The binder, an antibody Fv, covers a charged, mostly helical surface and its adjoining loops on an XRE family transcriptional regulator from Bacillota. All structures and outcomes here come from computation, not experiment.

Target: MEIKDILSRIGFVRNQANLSARELSGRMGMSPQYMAQVESGRIVLTVEKLLEILEICNFPIDRFFSPDINDYNVDKELEKLINALSTEKKKHIIEFIKN

Starting design: VH: EVKLHQSGAELVNPGASVKISCKAPGYSFADQFIEWVKQRPGHGLEWIGEIFPGSGRTNYNEKFKDKATFTADTSSNTAYMQLSSLTSDDSAVYYCAKGRMTYWGQGTTVTVSS VL: DIELTQSPSSMYASLGERVTITCKASQDIIISLNWFQQKPGKSPKTLIYHISKLVDGVPSRFSGSGSGQDYSLIISSLEFEDMGIYYCLQYAGRGITFGGGTKLELK

Predicted complex (target, then binder):
């Protein structure tokens, strides 16, 4: 995984949180251009700022470094629907998937 | 010291509306979220929501979505919160804040008469 | 939503004493946790941001620590001016939430 891949993933994460580059920059207390400059590679991103970005965007750090990051939206929707189910319905889904 | 300047105390009747102002000095007003917070004695602090003045984007705490309305005027560097259909539960001190909750206004006391 | 539980809800301490106030989160926080002080009739004053970073102008006797779900504000040697109510807050993800506060009074 190269730095350019990390910067591309930051753009994906921000878009999943439905934040413009200026909005995320403002949330972080940075200049309005900060996120655009980070995502284009014009300025160096610190680990602290990456952690802040992931937290603001409510994106799990383990998923950020996962090779299957593109499955995040499907996985999140599935988890939400499953968590809303009764234990009995969860058991029925488990049996469905097994068969 | 950077401080936000809020409008003065309000004494209002039940069922009325009130509009609180928050002036945030500086040319970057349009590009910073303005947060609104309610504080009642014995109830702690509650986040009401926020506005991004440059786009007009708002986010409301679900508890306050039918109570509060945010607007902003970038030409005057002023954010506004309107509280509608006031009841005694709305009597509180209201704060605006910015900069990841680092800079706070002085607070605006709203008292809803009985 | 991340719930924050502070303890104690109130305490007495003597001048020069080391004071520890805790804040427990309902889920992990990575960096976006602040501490602030509020004196009666005054607006909040932020002391610590990003868990442990001291705001400029705040005395060095204040410090913050913690990780995961467990966070602390420490006053290394209590001074008279430190009386008031202390709050944690988080701004991770959607919505901002606050601890219930800790009232610190002189013994």
């Amino acid at each position: 995984m190269e730095i350019k891949d990390i910067l591309s993933r930051i753009g994906f994460v921000r878009n999943q949180a439905n934040l413009s580059a200026r909005e995320l920059s403002g949330r972080m207390g940075m200049s309005p251009q900060y996120m655009a400059q980070v995502e284009s590679g014009r300025i160096v991103l610190t680990v602290e700022k990456l952690l802040e970005i992931l937290e603001i965007c409510n994106f799990p750090i383990d998923r950020f470094f996962s090779p299957d990051i593109n499955d995040y939206n499907v996985d999140k929707e599935l988890e939400k629907l499953i968590n809303a189910l009764s234990t009995e319905k969860k058991k029925h889904i488990i049996e469905f998937i097994k068969n | 010291e950077v401080k936000l300047h809020q409008s003065g105390a309000e004494l209002v009747n039940p069922g009325a509306s009130v509009k609180i102002s928050c002036k945030a000095p500086g040319y970057s007003f349009a590009d910073q979220f303005i947060e609104w917070v309610k504080q009642r004695p014995g109830h702690g602090l509650e986040w009401i929501g926020e506005i991004f003045p440059g786009s007009g984007r708002t986010n409301y705490n679900e508890k306050f979505k039918d109570k509060a309305t945010f607007t902003a005027d970038t030409s005057s560097n002023t954010a506004y919160m309107q509280l509608s259909s006031l009841t005694s539960d709305d009597s509180a001190v209201y704060y605006c804040a910015k900069g990841r909750m680092t800079y706070w206004g002085q607070g605006t006391t709203v008292t809803v008469s009985s | 939503d991340i719930e924050l539980t502070q303890s104690p809800s109130s305490m007495y301490a003597s001048l020069g004493e080391r004071v520890t106030i805790t804040c427990k989160a309902s889920q992990d926080i990575i960096i976006s946790l602040n501490w602030f002080q509020q004196k009666p009739g005054k607006s909040p004053k932020t002391l610590i941001y990003h868990i442990s970073k001291l705001v400029d102008g705040v005395p060095s006797r204040f410090s913050g620590s913690g990780s995961g779900q467990d966070y602390s504000l420490i006053i290394s040697s209590l001074e008279f001016e430190d009386m008031g109510i202390y709050y944690c807050l988080q701004y991770a993800g959607r919505g901002i939430t606050f601890g219930g506060g800790t009232k610190l009074e002189l013994k």

Binder residues are marked HC (heavy chain) or LC (light chain); unmarked residues belong to the target. Numbering runs sequentially along each chain, not by an antibody scheme. Each variant is compared with the parent, the best design so far.

Q: HC Glu50 forms a salt bridge with Arg27, HC Ser55 and LC Ser32 hydrogen-bond to Glu23 and Glu55 respectively, and LC Ala92 rests on Glu55. Does HC E50K/S55Q with LC S32K/A92N make a stronger partner?

A: No, a far weaker one is predicted, with no reliable placement on the target. A positive lysine facing Arg27 may be repelled, though any of the mutations could contribute.

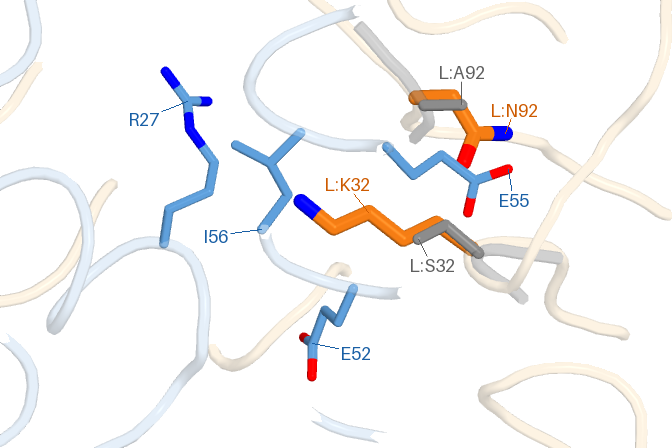
LC S32K/A92N overlaid on the parent's pose near Arg27, Glu52, Glu55 and Ile56, with old side chains gray, new ones orange and target residues blue. Here and below, any dashes link polar atoms that lie close in one sampled model; the text counts only contacts that most of the models share.

Q: HC Glu50 pairs with Arg27, HC Phe52 lies against Arg22 and Glu23, LC Ile29 grazes Glu55, and LC Ile30 contacts Leu51 and Glu55. Does HC E50D/F52W with LC I29K/I30V sacrifice binding strength?

A: Yes, much predicted strength is lost, and no convincing complex emerges. Aspartate keeps the charge but may fall short of Arg27, while tryptophan may crowd the helix.

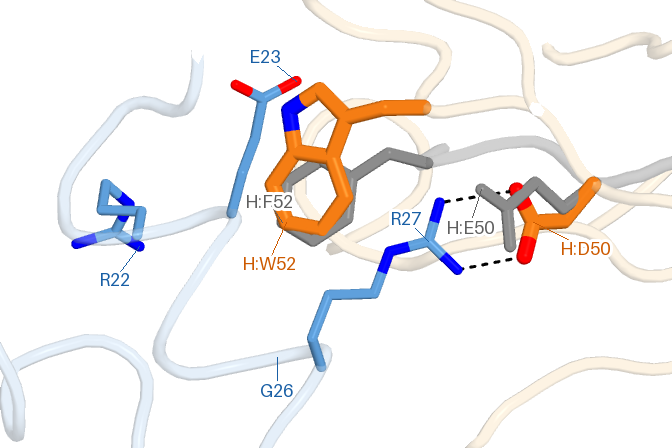
HC E50D/F52W beside Arg22, Glu23 and Arg27.

Q: HC Phe33 presses on Glu23 and Arg27, and HC Arg100 touches Met28 and pairs with Glu52. HC Asn59 skims Arg27, as LC Ile29 does Glu55. If the parent acquires HC F33A/N59K/R100Y and LC I29L, which way does binding move?

A: Sharply downward, most likely, and the binder's position becomes uncertain. Losing the phenylalanine ring could leave a gap, but its effect is not isolated.

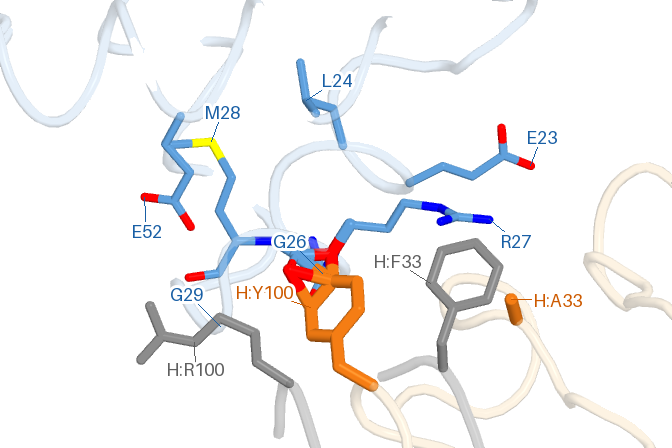
HC F33A/R100Y near Glu23, Arg27, Met28 and Glu52.

Q: LC Ser32 hydrogen-bonds to Glu55 through both backbone and side chain. Would LC S32L hurt the binder's grip?

A: No, the modelled grip improves, and this becomes the parent. Leucine keeps the backbone bond and nestles against Glu55 and Ile56. Burying nonpolar surface apparently outweighs the lost hydroxyl bond.

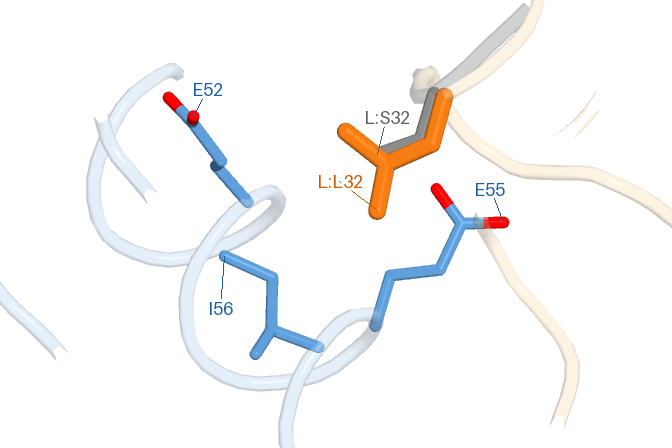
LC S32L beside Glu52, Glu55 and Ile56.

Q: HC Ser55 hydrogen-bonds to Glu23, and LC Ala92 sits against Glu55. Is HC S55N with LC A92G a good or bad idea for binding?

A: A good one: predicted affinity rises, and both mutations carry forward. Asparagine keeps the Glu23 bond, while glycine makes only faint contact. LC Gly93 gains a backbone-to-backbone bond with Glu55, LC Arg94 bonds to Asn58, and LC Leu32 reaches Glu52. Glycine may let its loop settle closer, though credit cannot be divided.

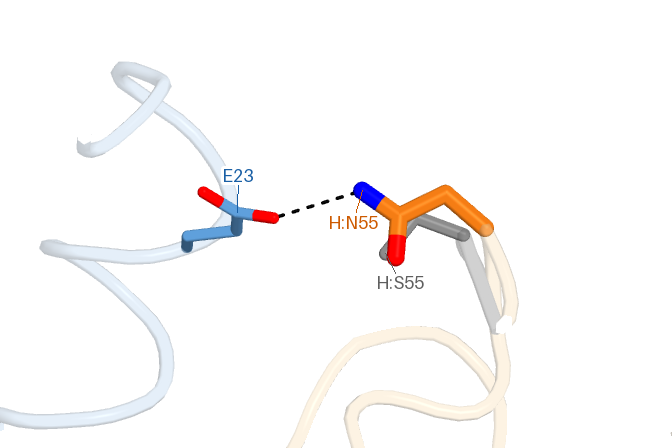
HC S55N beside Glu23.

Q: LC Ile31 lies across Glu48 and Glu52, its backbone bonded to Glu55, and LC Lys53 pairs with Glu48. Imagine the parent with LC I31Y/K53L. How does its affinity compare?

A: Computed affinity is lower. Tyrosine retains isoleucine's contacts, but leucine makes no lasting ones, and LC Ile30 stops packing against Glu55. Removing a positive charge from this acidic patch is a plausible cause.

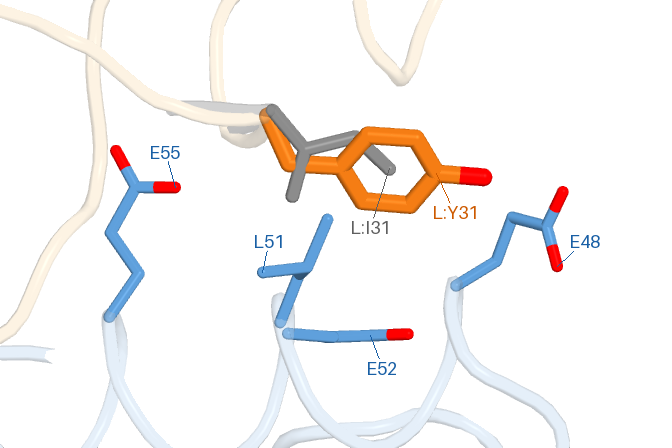
LC I31Y among Glu48, Leu51, Glu52 and Glu55.

Q: LC Tyr91 has no persistent contact with the target. Does LC Y91R make a stronger partner?

A: No, an equivalent one is predicted, so the parent stays. Arginine leans on Arg27, where like-charge repulsion may offset the added contact, and LC Arg94 loses its bond to Asn58.

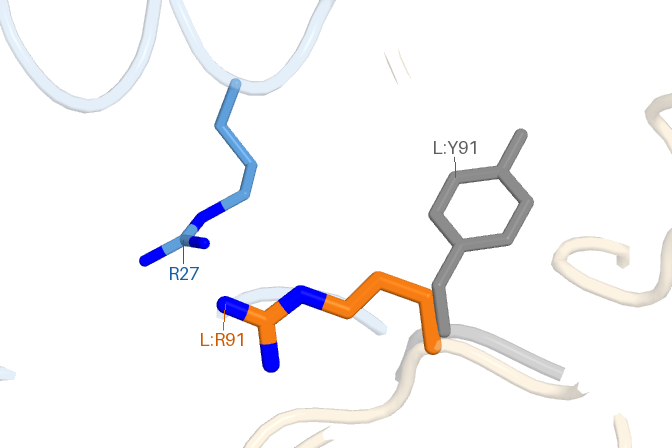
LC Y91R beside Arg27.

Q: HC Glu35, initially paired with Arg27, only brushes it in this parent. Does HC E35Q sacrifice binding strength?

A: No, predicted strength is preserved, though the mutation is not kept. Glutamine brushes Arg27 too, and the LC Arg94 bond to Asn58 disappears. The charge seems dispensable here, perhaps because HC Glu50 already serves Arg27.

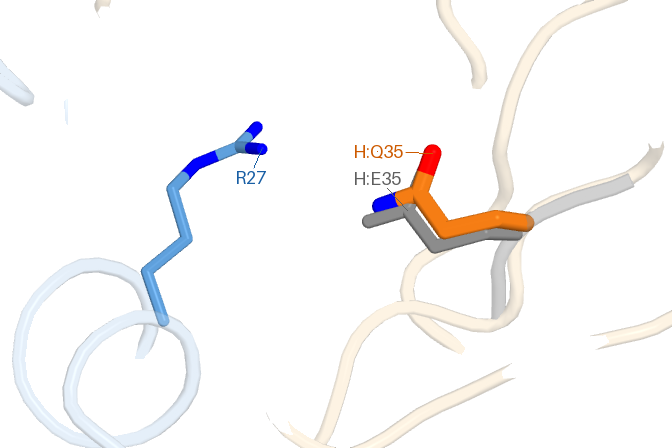
HC E35Q beside Arg27.

Q: HC Glu35 grazes Arg27, HC Phe52 covers Arg22 and Glu23, HC Arg100 touches Met28, and LC Ile30 contacts Leu51 and Glu55. With HC E35Q/F52E/R100I and LC I30R, which way does binding move?

A: Steeply downward, most likely. The binder adopts a different pose: HC Glu52 pairs with Arg22, HC Ile100 meets Arg27 and Gly29, LC Arg30 lies on Asn58, and HC Gln35 loses contact. Putting charges into two nonpolar contact positions may disrupt the original fit, despite the new salt bridge.

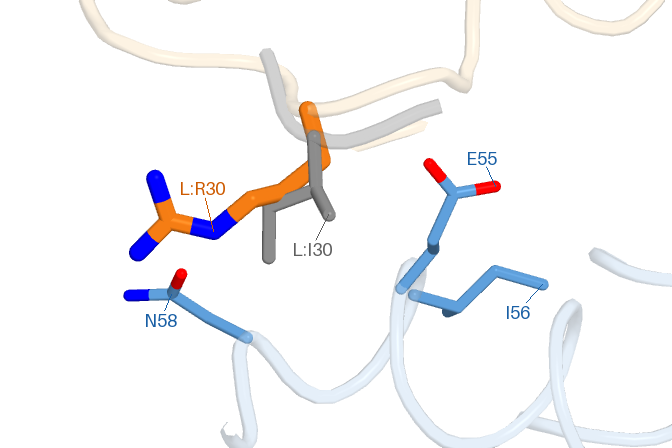
LC I30R near Glu55, Ile56 and Asn58, with the parent overlaid on the new pose.

Q: LC Ile29 skims Glu55, and LC Arg94 touches and hydrogen-bonds to Asn58. Would LC I29A/R94Q hurt the grip?

A: No, binding is expected to hold steady, and the parent stays. Alanine still skims Glu55, and glutamine reproduces both Asn58 contacts, suggesting they need no charge. LC Ile30 loses its hold on Leu51 and Glu55 without evident cost.

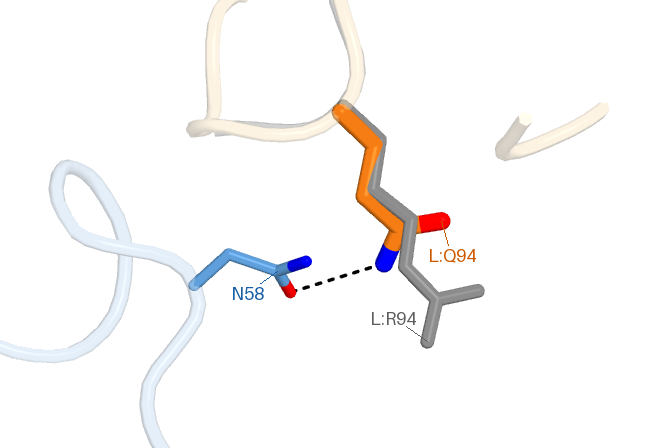
LC R94Q beside Asn58.

Q: HC Phe33 spans Glu23 and Arg27. Is HC F33I a good or bad idea for binding?

A: A bad one: predicted binding drops steeply. Isoleucine touches Arg27 but no longer Glu23. A broad, flat ring probably covers these long side chains in a way a branched group cannot.

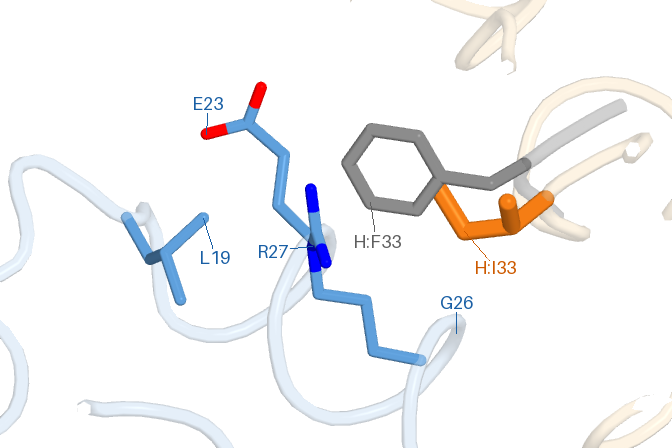
HC F33I near Leu19, Glu23, Gly26 and Arg27.

Q: LC Ile30 contacts Leu51 and Glu55, while HC Ile34, LC Val55 and LC Tyr91 make no lasting target contact. Imagine the parent with HC I34T and LC I30L/V55I/Y91R. How does its affinity compare?

A: Computed affinity is higher, and all four mutations enter the parent. LC Arg91 now pairs with Glu52 and bonds to the Arg27 backbone. LC Leu30 keeps Glu55 but leaves Leu51, HC Arg100 gains Gly29, and HC Thr34 and LC Ile55 remain off the target. Since LC Y91R alone was neutral, its companions may help position the arginine.

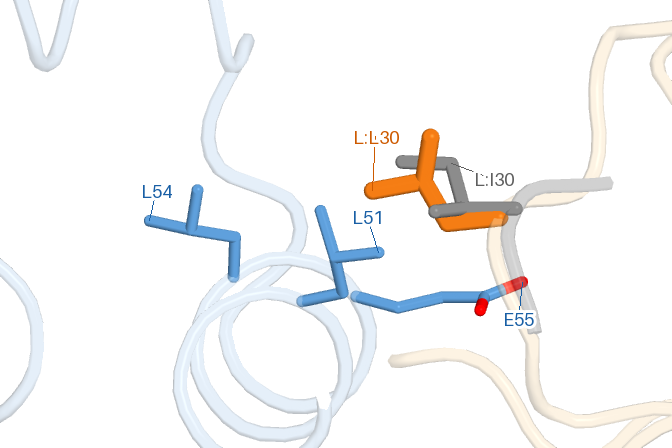
LC I30L near Leu51, Leu54 and Glu55.

Q: HC Glu50 pairs with Arg27, LC Ile29 grazes Glu55, LC Arg91 links Glu52 and the Arg27 backbone, and LC Arg94 rests on Asn58. Does HC E50R with LC I29T/R91L/R94K make a stronger partner?

A: No, a much weaker one is predicted, without a trustworthy binding arrangement. Two salt-bridging side chains are replaced and a positive charge would face Arg27, which together could explain the loss.

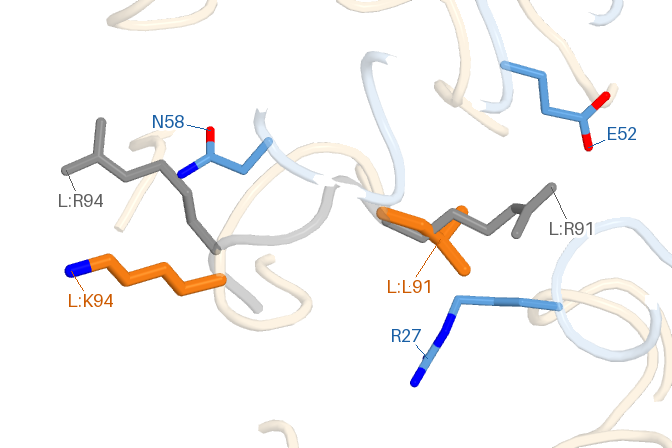
LC R91L/R94K overlaid on the parent's pose near Arg27, Glu52 and Asn58.

Q: HC Arg100 lies against Met28 and Gly29, close to the like-charged Lys49. Does HC R100L sacrifice binding strength?

A: No, modelled strength is preserved, and the parent stays. Leucine keeps only the Met28 contact. Relief from repulsion may balance the smaller contact area.

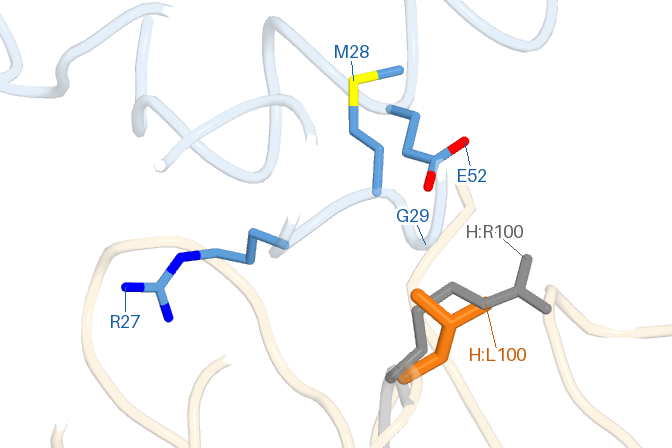
HC R100L near Arg27, Met28, Gly29 and Glu52.

Q: LC Leu30 and LC Gly93 bond to Glu55 through their backbones, LC Leu32 covers Glu52, Glu55 and Ile56, and LC Arg91 links Arg27 and Glu52. With LC L30I/L32R/R91S/G93Y, which way does binding move?

A: Downward, most likely. LC Arg32 takes over the links that LC Ser91 cannot make, LC Ile30 regains Leu51, and LC His50 bonds to Glu52. However, LC Tyr93 trades the Glu55 backbone bond for contact with Asn58, LC Arg94 leaves Asn58, and HC Glu35 loses a salt bridge this parent has with Arg27. These losses may outweigh the gains.

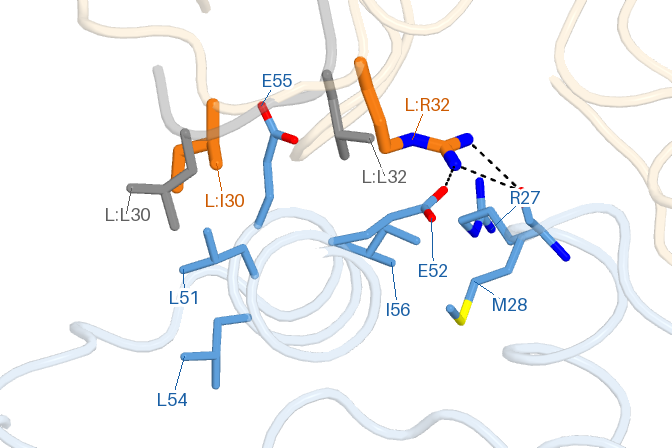
LC L30I/L32R near Arg27, Leu51, Glu52, Glu55 and Ile56.

Q: LC Ile29 skims Glu55, and LC Lys53 pairs with Glu48. Would LC I29R/K53R hurt the grip?

A: Yes, the predicted grip weakens greatly. LC Arg29 bonds to Asn58 and LC Arg53 keeps the salt bridge, but LC Leu30 loses its backbone bond to Glu55 and LC Ile31 lifts off Glu48 and Glu52. LC Arg91 also comes near the like-charged Arg27. The arginines may displace the loop between them, though the contacts do not fully explain so large a drop.

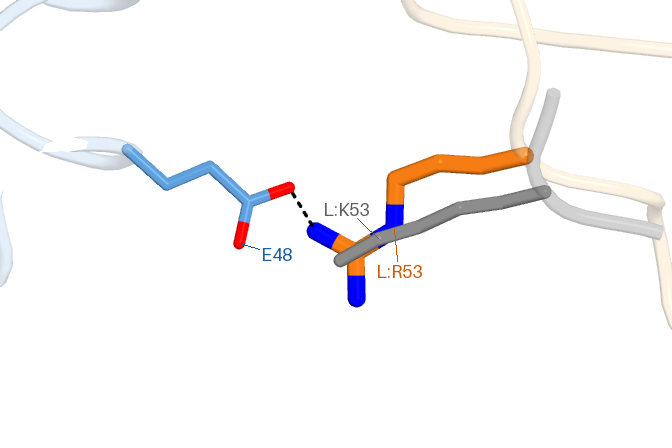
LC K53R beside Glu48.

The best design carries HC I34T/S55N and LC I30L/S32L/V55I/Y91R/A92G. It is predicted to bind far better than the start, with a confidently modelled interface.

Final design: VH: EVKLHQSGAELVNPGASVKISCKAPGYSFADQFTEWVKQRPGHGLEWIGEIFPGNGRTNYNEKFKDKATFTADTSSNTAYMQLSSLTSDDSAVYYCAKGRMTYWGQGTTVTVSS VL: DIELTQSPSSMYASLGERVTITCKASQDILILLNWFQQKPGKSPKTLIYHISKLIDGVPSRFSGSGSGQDYSLIISSLEFEDMGIYYCLQRGGRGITFGGGTKLELK

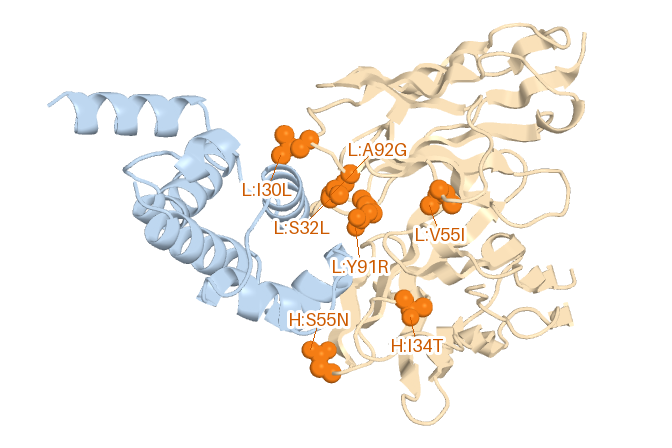
The final complex, with the target pale blue, the binder pale orange and side chains that differ from the start as orange spheres.

On the heavy chain, the predictions favor an aromatic ring at HC 33 across Glu23 and Arg27, and glutamate at HC 50 opposite Arg27. Every variant altering HC Glu50 or HC Phe52 fares far worse in the models, although always alongside other mutations. HC Asp31 pairs with Arg22, while HC Asn55 and HC Arg57 supply polar partners for Glu23.

On the light chain, they favor backbone hydrogen bonds to Glu55 from LC 30 to 32 and LC Gly93, with leucine at LC 32 against Ile56. LC Lys53 suits Glu48, and LC Arg91 suits Glu52 when its surroundings let it reach. Charge appears optional at HC 35, HC 100 and LC 94 in the parents tested.

The predictions argue against replacing HC Phe33 with a smaller side chain, putting a positive charge at HC 50, and adding bulk or charge that disturbs the light-chain loops around Glu55.